# A nanobody against a Microbulbifer DUF930 protein

The target, a DUF930 domain-containing protein from Microbulbifer: MLHAPTAVVRFSLPLLAVLALSAWTRAADETVGEPQLSAAQTKVVEEQIAGLKSAEGRQLASKWSNAKKVAEVMCQPLALETLRARVPGTDRVFLGTEDQGTLTLSSNRLLSGRGELRLGNDWREFLFDCHLDPDTGKATAFRVTFEER

The starting binder, a 125-residue nanobody: QVQLVETGGGLVQAGGSLRLSCAASGRTFSKYNIAWFRQAPGTEREFVALIFRRGETVYADSVKGRFVISRDNDKNMAYLQMNSLKSEDTAIYYCGALRSGFQLYILEPSEFDYWGQGTQVTVSS

Here is the predicted structure of the unmutated complex.
Amino acid sequence: MLHAPTAVVRFSLPLLAVLALSAWTRAADETVGEPQLSAAQTKVVEEQIAGLKSAEGRQLASKWSNAKKVAEVMCQPLALETLRARVPGTDRVFLGTEDQGTLTLSSNRLLSGRGELRLGNDWREFLFDCHLDPDTGKATAFRVTFEER
Amino acid sequence: QVQLVETGGGLVQAGGSLRLSCAASGRTFSKYNIAWFRQAPGTEREFVALIFRRGETVYADSVKGRFVISRDNDKNMAYLQMNSLKSEDTAIYYCGALRSGFQLYILEPSEFDYWGQGTQVTVSS
């Protein structure tokens, strides 16, 4: 018998957003049980999302988990800087994928996950840790480990 | 590398329909998000529709309910079914590809990795 009685209805639906505040998200969505962001971190995230040009882009980003918001808003600039230094010629960096479990926010001080970089026509996967400062809403360090090819 | 070629544009009367195709070549089409943008003379490229690699879709408000984006990863194709066409839909339509994942600026044309050459759609009254 199901442990999570309505998990099949699974809660990515806007209709249930009020009723299912984080309780009915998909198992790998990380929305349920995610660490709370600090006030400073929330402000940085909300300001960046509000600054997107398109209404559709703002709507997409507003639905992200905290892990994805932190990845895109706080970690991405430092990730790009770090990977350009490690792998000269890097022109794209992606943190996380659409696959479940590729981003984990373990506290408001640490995001870990899997990413990819682009170098010319080649793509290389990596693992990362992104350290965060809850007082400033910034990333303070980005560390990369490359997996064997 | 992904090379993209759009087809299916043409002249159509208001209220009519067209189906645009975006044929992709190269490896790993299934790892790309695919979008349609359009550009009328004297304007910037405007977002029309996006389909994520796993099938979720996003539409500009101006086309919701009239346009349907879809993809066929086995054939390396994406499609834009355009119904109830209006004169303001007249534009060159471009398909673009953006490598996997959700990104903060995913609906910005500058963030797309590859573009086709475009296909003209002209809607007459």
């Amino acid at each position: 018998m199901l442990h999570a009685p309505t998990a099949v209805v699974r809660f990515s639906l806007p209709l249930l957003a009020v009723l299912a505040l984080s309780a009915w998200t998909r198992a790998a969505d990380e929305t349920v049980g995610e660490p709370q962001l600090s006030a400073a971190q929330t402000k940085v995230v909300e300001e960046q999302i509000a600054g997107l040009k398109s209404a559709e882009g703002r709507q997409l980003a507003s639905k992200w988990s905290n892990a994805k918001k932190v990845a895109e808003v706080m970690c991405q600039p430092l990730a790009l800087e770090t990977l350009r230094a490690r792998v000269p010629g890097t022109d794209r960096v992606f943190l996380g994928t659409e696959d479940q479990g590729t981003l984990t926010l373990s506290s408001n001080r640490l995001l870990s996950g899997r990413g990819e970089l682009r170098l010319g026509n080649d793509w290389r996967e990596f693992l990362f840790d992104c350290h965060l400062d809850p007082d400033t809403g910034k990333a303070t360090a980005f560390r990369v480990t490359f997996e064997e090819r | 590398q992904v090379q993209l070629v759009e087809t299916g544009g043409g002249l159509v009367q208001a209220g009519g329909s067209l189906r645009l195709s975006c044929a992709a070549s190269g490896r790993t089409f299934s790892k790309y998000n695919i979008a349609w943008f359009r550009q009328a003379p004297g304007t910037e490229r405007e977002f029309v529709a996006l389909i994520f690699r796993r099938g979720e879709t996003v539409y500009a408000d101006s086309v919701k309910g009239r346009f349907v984006i879809s993809r066929d990863n086995d054939k390396n194709m994406a499609y834009l079914q355009m119904n109830s066409l209006k004169s303001e839909d007249t534009a060159i339509y471009y398909c673009g590809a953006l490598r996997s994942g959700f990104q903060l600026y995913i609906l910005e044309p500058s963030e797309f990795d590859y573009w086709g050459q475009g296909t003209q759609v002209t809607v007459s009254s």

The site spans target helices carrying E56, L60, K68 and E72, strands carrying R92, F94, E116, R118 and W123, and loops carrying L52, K53, W64 and the acidic pair E98 and D99. The nanobody meets it mainly with CDR2 and CDR3. Numbering runs sequentially along each chain and follows no antibody scheme. All structures and binding effects described here are computed, not measured.

## CDR2 and the flanks of CDR3

In the F52→L mutant, the predicted interaction with the target is preserved. Binder F52, in CDR2, rests against target L60, whereas the leucine only grazes target E98. The binder also loses the hydrogen bond from Q1 to target N121 and the salt bridge from R53 to target E98. None of these seems essential, but nothing is gained, and the starting nanobody remains the best design so far.

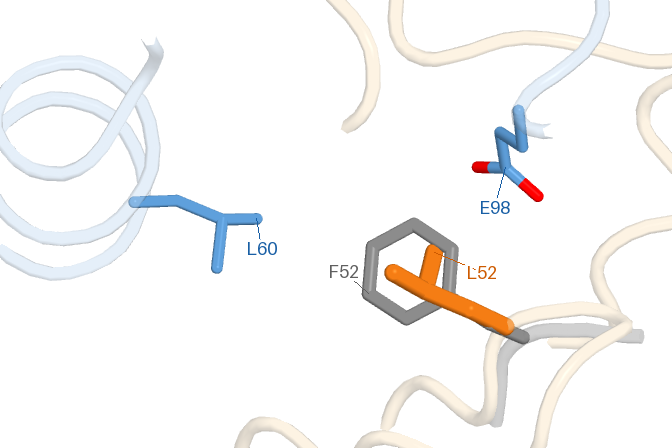
F52→L near target L60 and E98, with the old side chain in gray, the new one in orange and target residues in blue. Throughout, dashed lines are the polar contacts of just the one model drawn; some don't hold up in repeat predictions, and the text doesn't count them.

Per the model, R53→S together with G101→R probably impairs recognition. Binder R53 forms salt bridges with target E98 and D99, while serine makes no lasting contact. In CDR3, the new R101 lies against target F94, where glycine had only skimmed target T97 and E98. Binder F52 leaves target L60, and binder E108 gains a hydrogen bond to the target K53 backbone. Lost contact at 53 or added bulk at 101 could be responsible, and both edits are dropped.

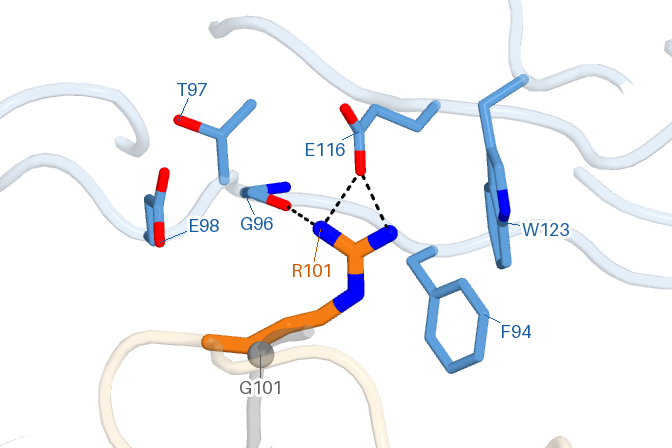
G101→R among target F94, G96, T97, E98, E116 and W123.

L98→T, in CDR3, leaves predicted affinity about where it is. The leucine sits against target F94, but the shorter threonine only brushes target R92, and binder F47 loses touch with target E56. This hydrophobic contact with F94 appears dispensable, though the edit is not kept.

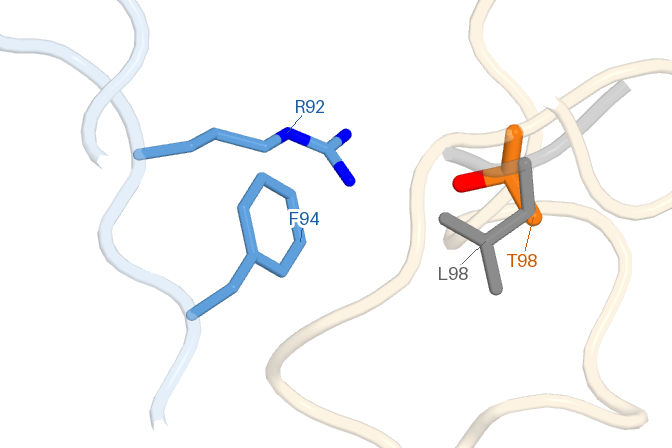
L98→T beside target R92 and F94.

F112→L, placed in the best design so far, appears unfavorable to computed binding. Either side chain makes only glancing contact with target R92. Binder Q1 loses its hydrogen bond to target N121, but that happens harmlessly with F52→L, so the contacts do not explain the result. The ring may help support CDR3, and it stays.

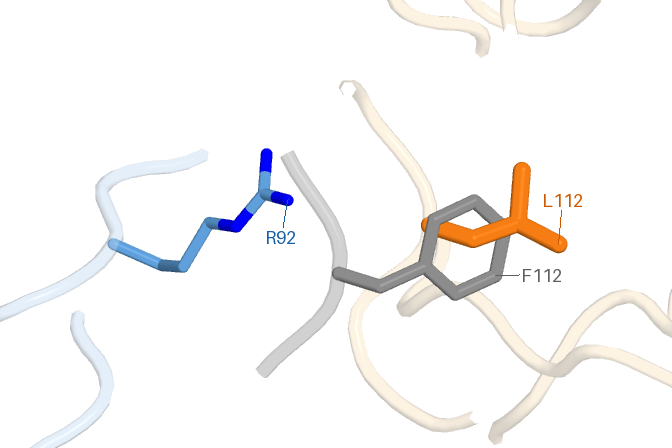
F112→L next to target R92.

With F52→M and E108→D, the modelled interaction holds about steady. Methionine, like leucine, gives up target L60 and just reaches target E98. Binder E108, in CDR3, lies along target K53, and the shorter aspartate keeps the charge without a persistent contact. The pair is tolerated but not carried forward.

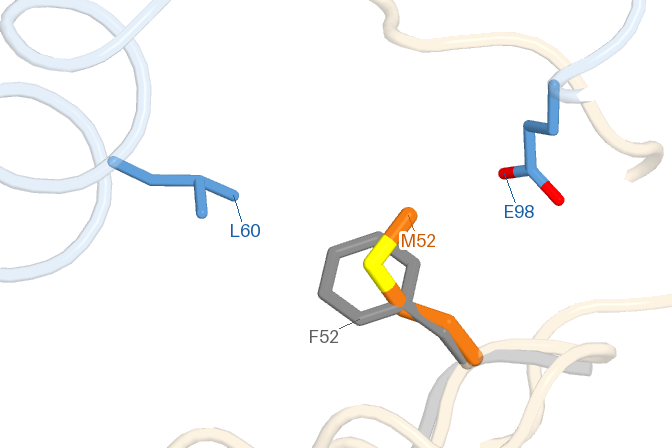
F52→M near target L60 and E98.

## Around target F94 and the acidic loop

The model suggests that R53→P with S100→N enhances recognition. Proline gives up the arginine's salt bridges yet still sits against target E98. Binder S100 hydrogen-bonds to target E116, whereas the asparagine bonds to the target G96 backbone and leans on target F94. Binder F47 parts from target E56. Proline may stiffen CDR2, and the amide may fit the target loop better, but neither edit can be credited alone. This mutant becomes the best design so far.

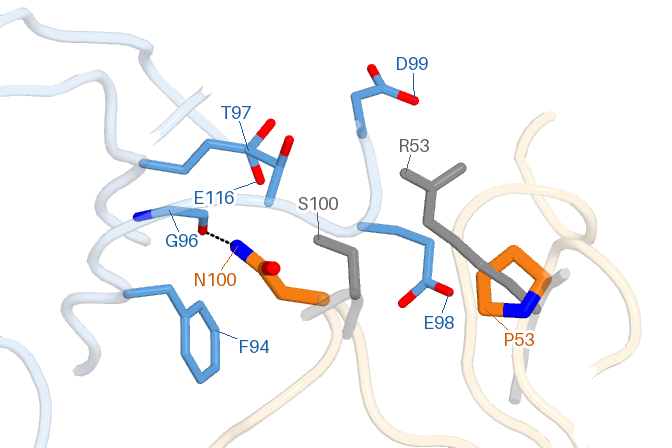
S100→N and R53→P with target F94, G96, T97, E98, D99 and E116.

F52→Y with E108→F sharply weakens predicted affinity. Beforehand, binder F52 contacts target L60 and binder E108 lightly touches target K53. The mutant cannot be placed reliably on the target, so there are no new contacts to interpret. The added hydroxyl or the swap of an acid for a ring could be at fault, and neither is kept.

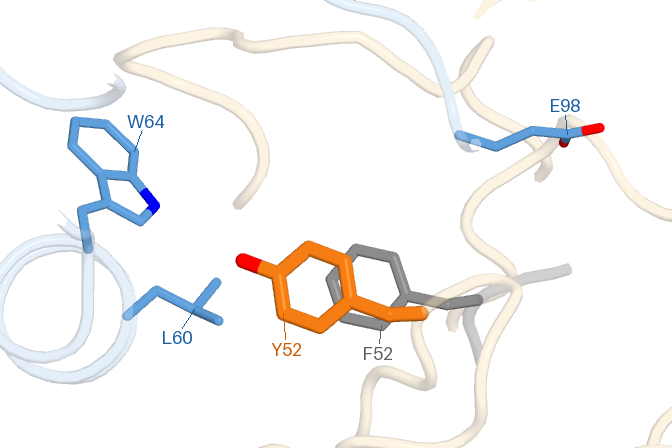
F52→Y with target L60, W64 and E98.

L98→R looks unfavorable to predicted binding in the best design so far. Old and new side chains both just reach target F94, so the changes lie elsewhere. The binder loses the R54 salt bridge to target D99, the N100 contact with target F94 and the F102 backbone hydrogen bond to target K68, while its Q103 backbone gains a bond to target E72. Since threonine is tolerated here, a long cation probably unsettles its neighbours. Leucine stays.

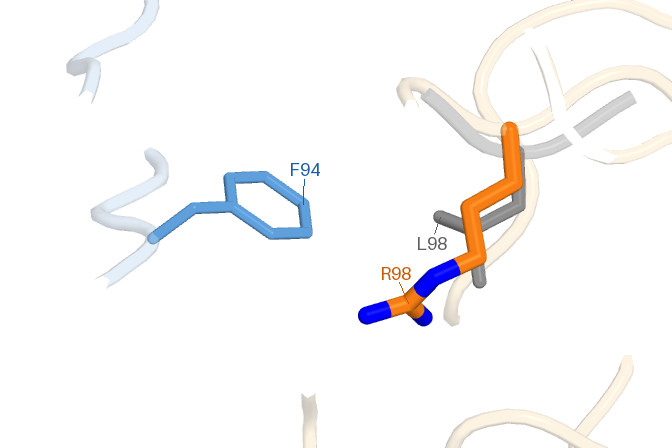
L98→R beside target F94.

In the mutant carrying F52→K and N100→K, the computed interaction is weaker. Binder K52 only skims target L60 and E98. Binder K100 loses the asparagine's hydrogen bond to target G96 and its close fit against target F94, and binder F47 returns to target E56. Nearby target acids offer neither lysine a salt bridge, so the charges may go uncompensated. Both edits are discarded.

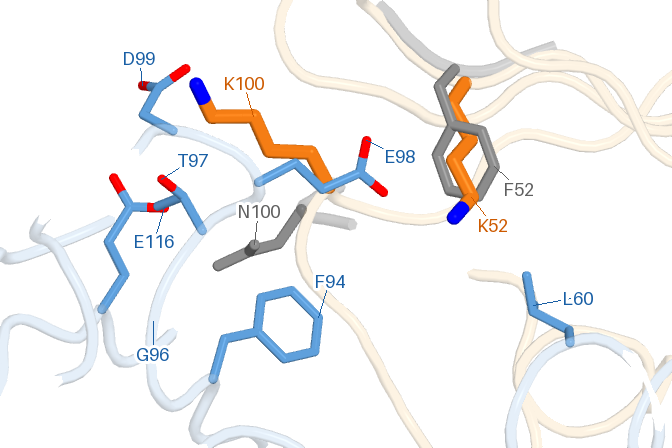
N100→K and F52→K with target L60, F94, G96, T97, E98, D99 and E116.

## The middle of CDR3

By the model's account, Q103→S probably improves recognition. Glutamine lies against target F94, while serine makes only light contact with target W64 and E72. Less contact is therefore favored here. A small side chain may let the loop settle more easily, although the contacts do not establish this. S103 joins the best design so far.

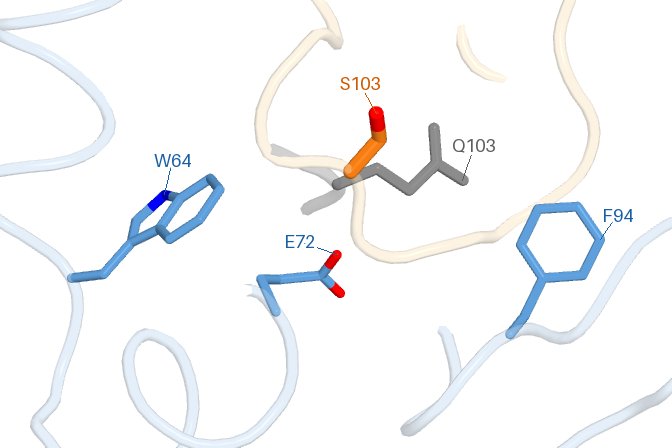
Q103→S among target W64, E72 and F94.

R99→H leaves predicted affinity essentially unchanged. Histidine keeps the arginine's contact with target W123 but loses its salt bridge to target E116. Meanwhile, binder R54 gains a hydrogen bond to the target E98 backbone, and binder L104 meets target E72. The salt bridge is either worth little or offset by these gains. Arginine is retained.

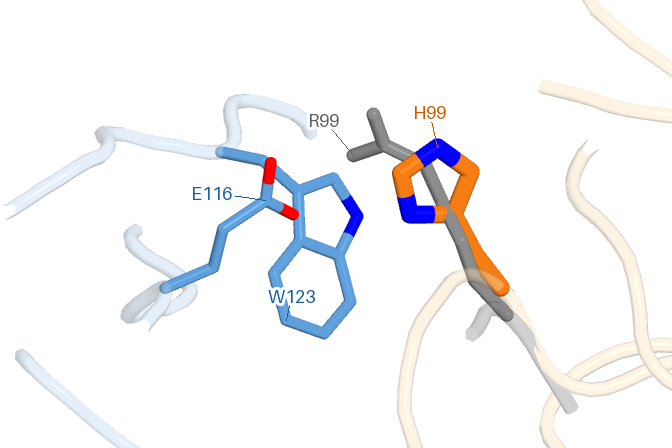
R99→H near target E116 and W123.

Y105→N, added to the best design so far, seems to favor computed binding. Tyrosine rests on target L52, which asparagine hardly reaches. Other binder residues draw in, however: R99 against target F94, L104 against target E72 and E108 against target K53. Removing the ring may let them seat more closely. The edit is carried forward, giving a new best design so far.

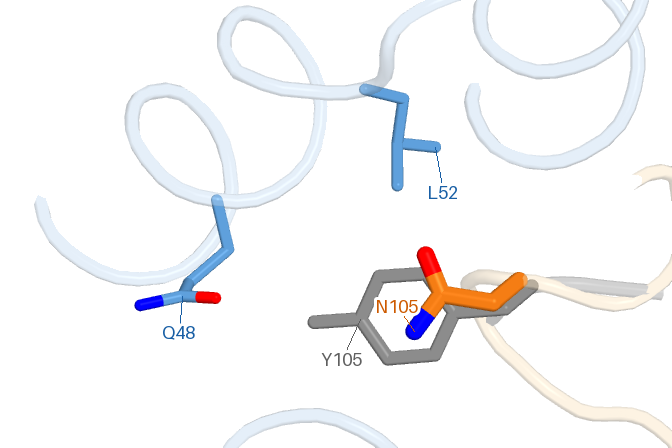
Y105→N beside target Q48 and L52.

## CDR3 near target K53, R92 and L60

In the E108→L mutant, the predicted interaction is greatly weakened. Glutamate lies along target K53, but leucine finds no stable partner. Binder F102 also loses target T97, and binder Y114 loses its hydrogen bond to target R118. Aspartate loses the K53 contact too, yet is tolerated in an earlier double mutant, whereas the mutant containing phenylalanine fares very poorly. That points to negative charge, or at least polarity, as what matters near this lysine. E108 stays.

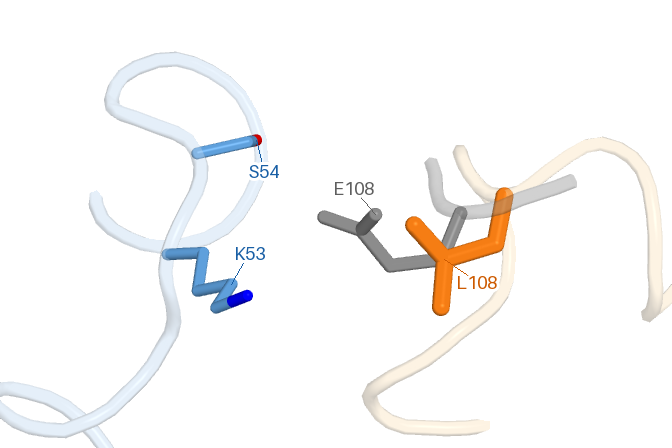
E108→L near target K53 and S54.

Per the model, S103→H with E111→Q probably impairs recognition severely. Histidine reaches further than serine, contacting target F94 and hydrogen-bonding to target R92. Binder E111 holds that arginine through a salt bridge and a backbone hydrogen bond, and glutamine loses both. Binder F102 also leaves target T97. The lost ion pair is a plausible cause, as is renewed bulk at 103, but the two cannot be separated. Neither edit is kept.

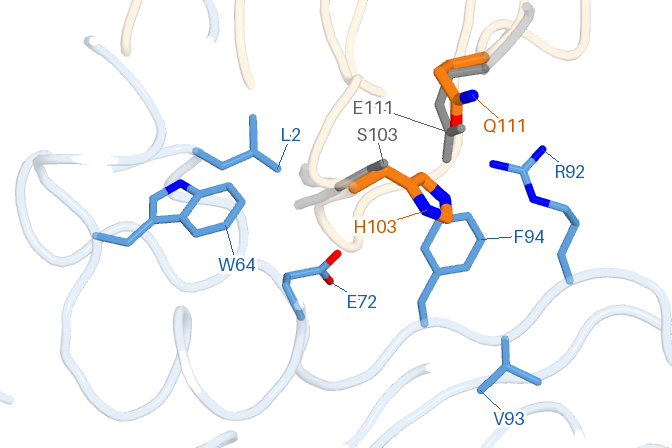
S103→H and E111→Q with target W64, E72, R92, V93 and F94.

I106→P greatly lowers predicted affinity. Proline presses against target L60, which isoleucine only grazes, but the whole binder shifts. Binder R54 loses its hold on target E98 and binder V58 leaves target L60. A new salt bridge from binder K31 to target E98 and a bond from the binder L104 backbone to target E72 do not compensate. Proline's restricted backbone probably reshapes CDR3, and isoleucine stays.

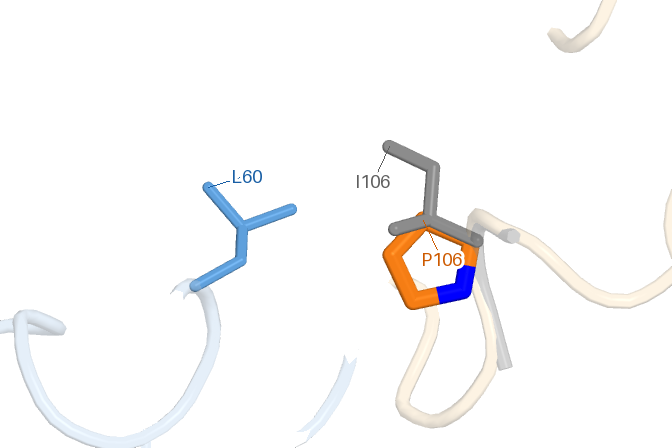
I106→P beside target L60, with the old binder laid onto the new pose.

## CDR3 against target W64

F102→I appears strongly unfavorable to modelled binding. The phenyl ring nestles among target W64, K68, T97 and E98. Isoleucine keeps W64 and E98 but loses T97 and trades close packing with K68 for a backbone hydrogen bond. Binder R54, R99 and E108 also lose contacts, although binder N100 gains a bond to target E116. Hydrophobicity alone seems insufficient where a broad, flat ring fits, so F102 is retained.

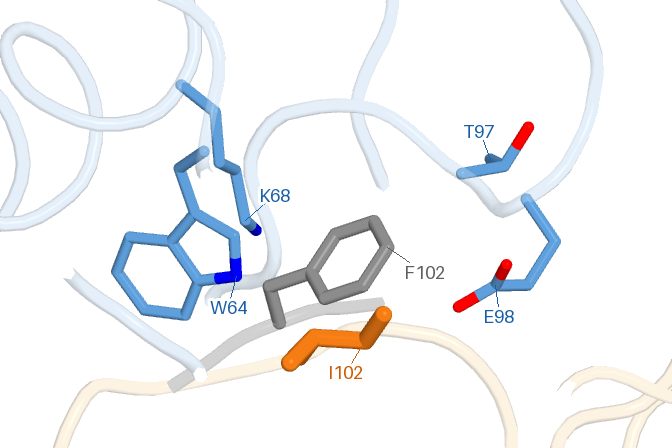
F102→I among target W64, K68, T97 and E98.

In the F102→G mutant, the predicted interaction is far weaker. Glycine leaves the ring's space empty and only skims target K68, E72 and F94. The neighbours rearrange: binder N100 replaces binder R54 against target E98, and the binder G101 backbone bonds to target K68. These contacts apparently cannot substitute for the ring, and glycine may also loosen the loop. The edit is dropped.

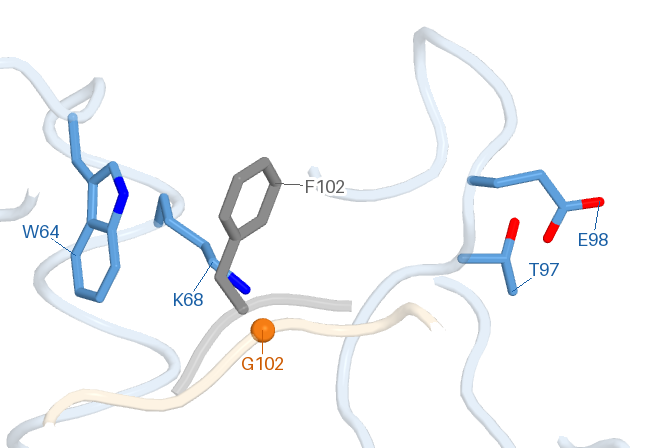
F102→G among target W64, K68, T97 and E98.

## What this target wants

The best design overall carries R53→P, S100→N, Q103→S and Y105→N. It is predicted to bind far better than the start, with a confidently modelled interface.

Its sequence: QVQLVETGGGLVQAGGSLRLSCAASGRTFSKYNIAWFRQAPGTEREFVALIFPRGETVYADSVKGRFVISRDNDKNMAYLQMNSLKSEDTAIYYCGALRNGFSLNILEPSEFDYWGQGTQVTVSS

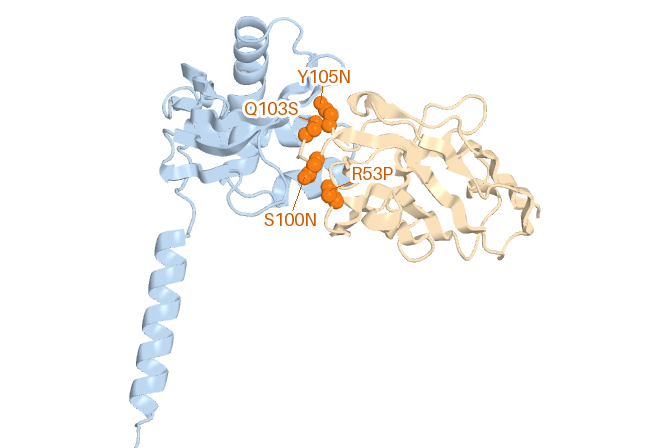
The whole final complex, with the target in pale blue, the binder in pale orange and side chains that differ from the start as orange spheres.

The predictions favor a CDR3 anchored by the aromatic ring of binder F102 against target W64, K68, T97 and E98. Beside it, binder L104, never varied, covers target L52, W64, E72 and V73. Smaller polar residues, serine at 103 and asparagine at 105, suit the binder positions on either side of L104.

Around this core, the models favor binder acids facing target bases: an acid at 108 near target K53, E111 with target R92, and D113 with target R92 and R118. Only 108 is tested by itself. At the target's acidic loop, binder P53 and N100 are favored as a pair, ending up against target E98 and T97 respectively, while binder R54 supplies a salt bridge to target D99. Binder positions 52, 98 and 99 accept some substitutions without predicted gain.

The predictions argue against replacing F102 with isoleucine or glycine, trading F112 for leucine, or putting proline at 106, a hydrophobic residue at 108 or arginine at 98. Mutants adding positive charge at 52 and 100, or at 101, also fare worse, though each combines two edits. An added contact is no guarantee of better predicted binding here, and what seems to count is how well the rest of the loop stays seated.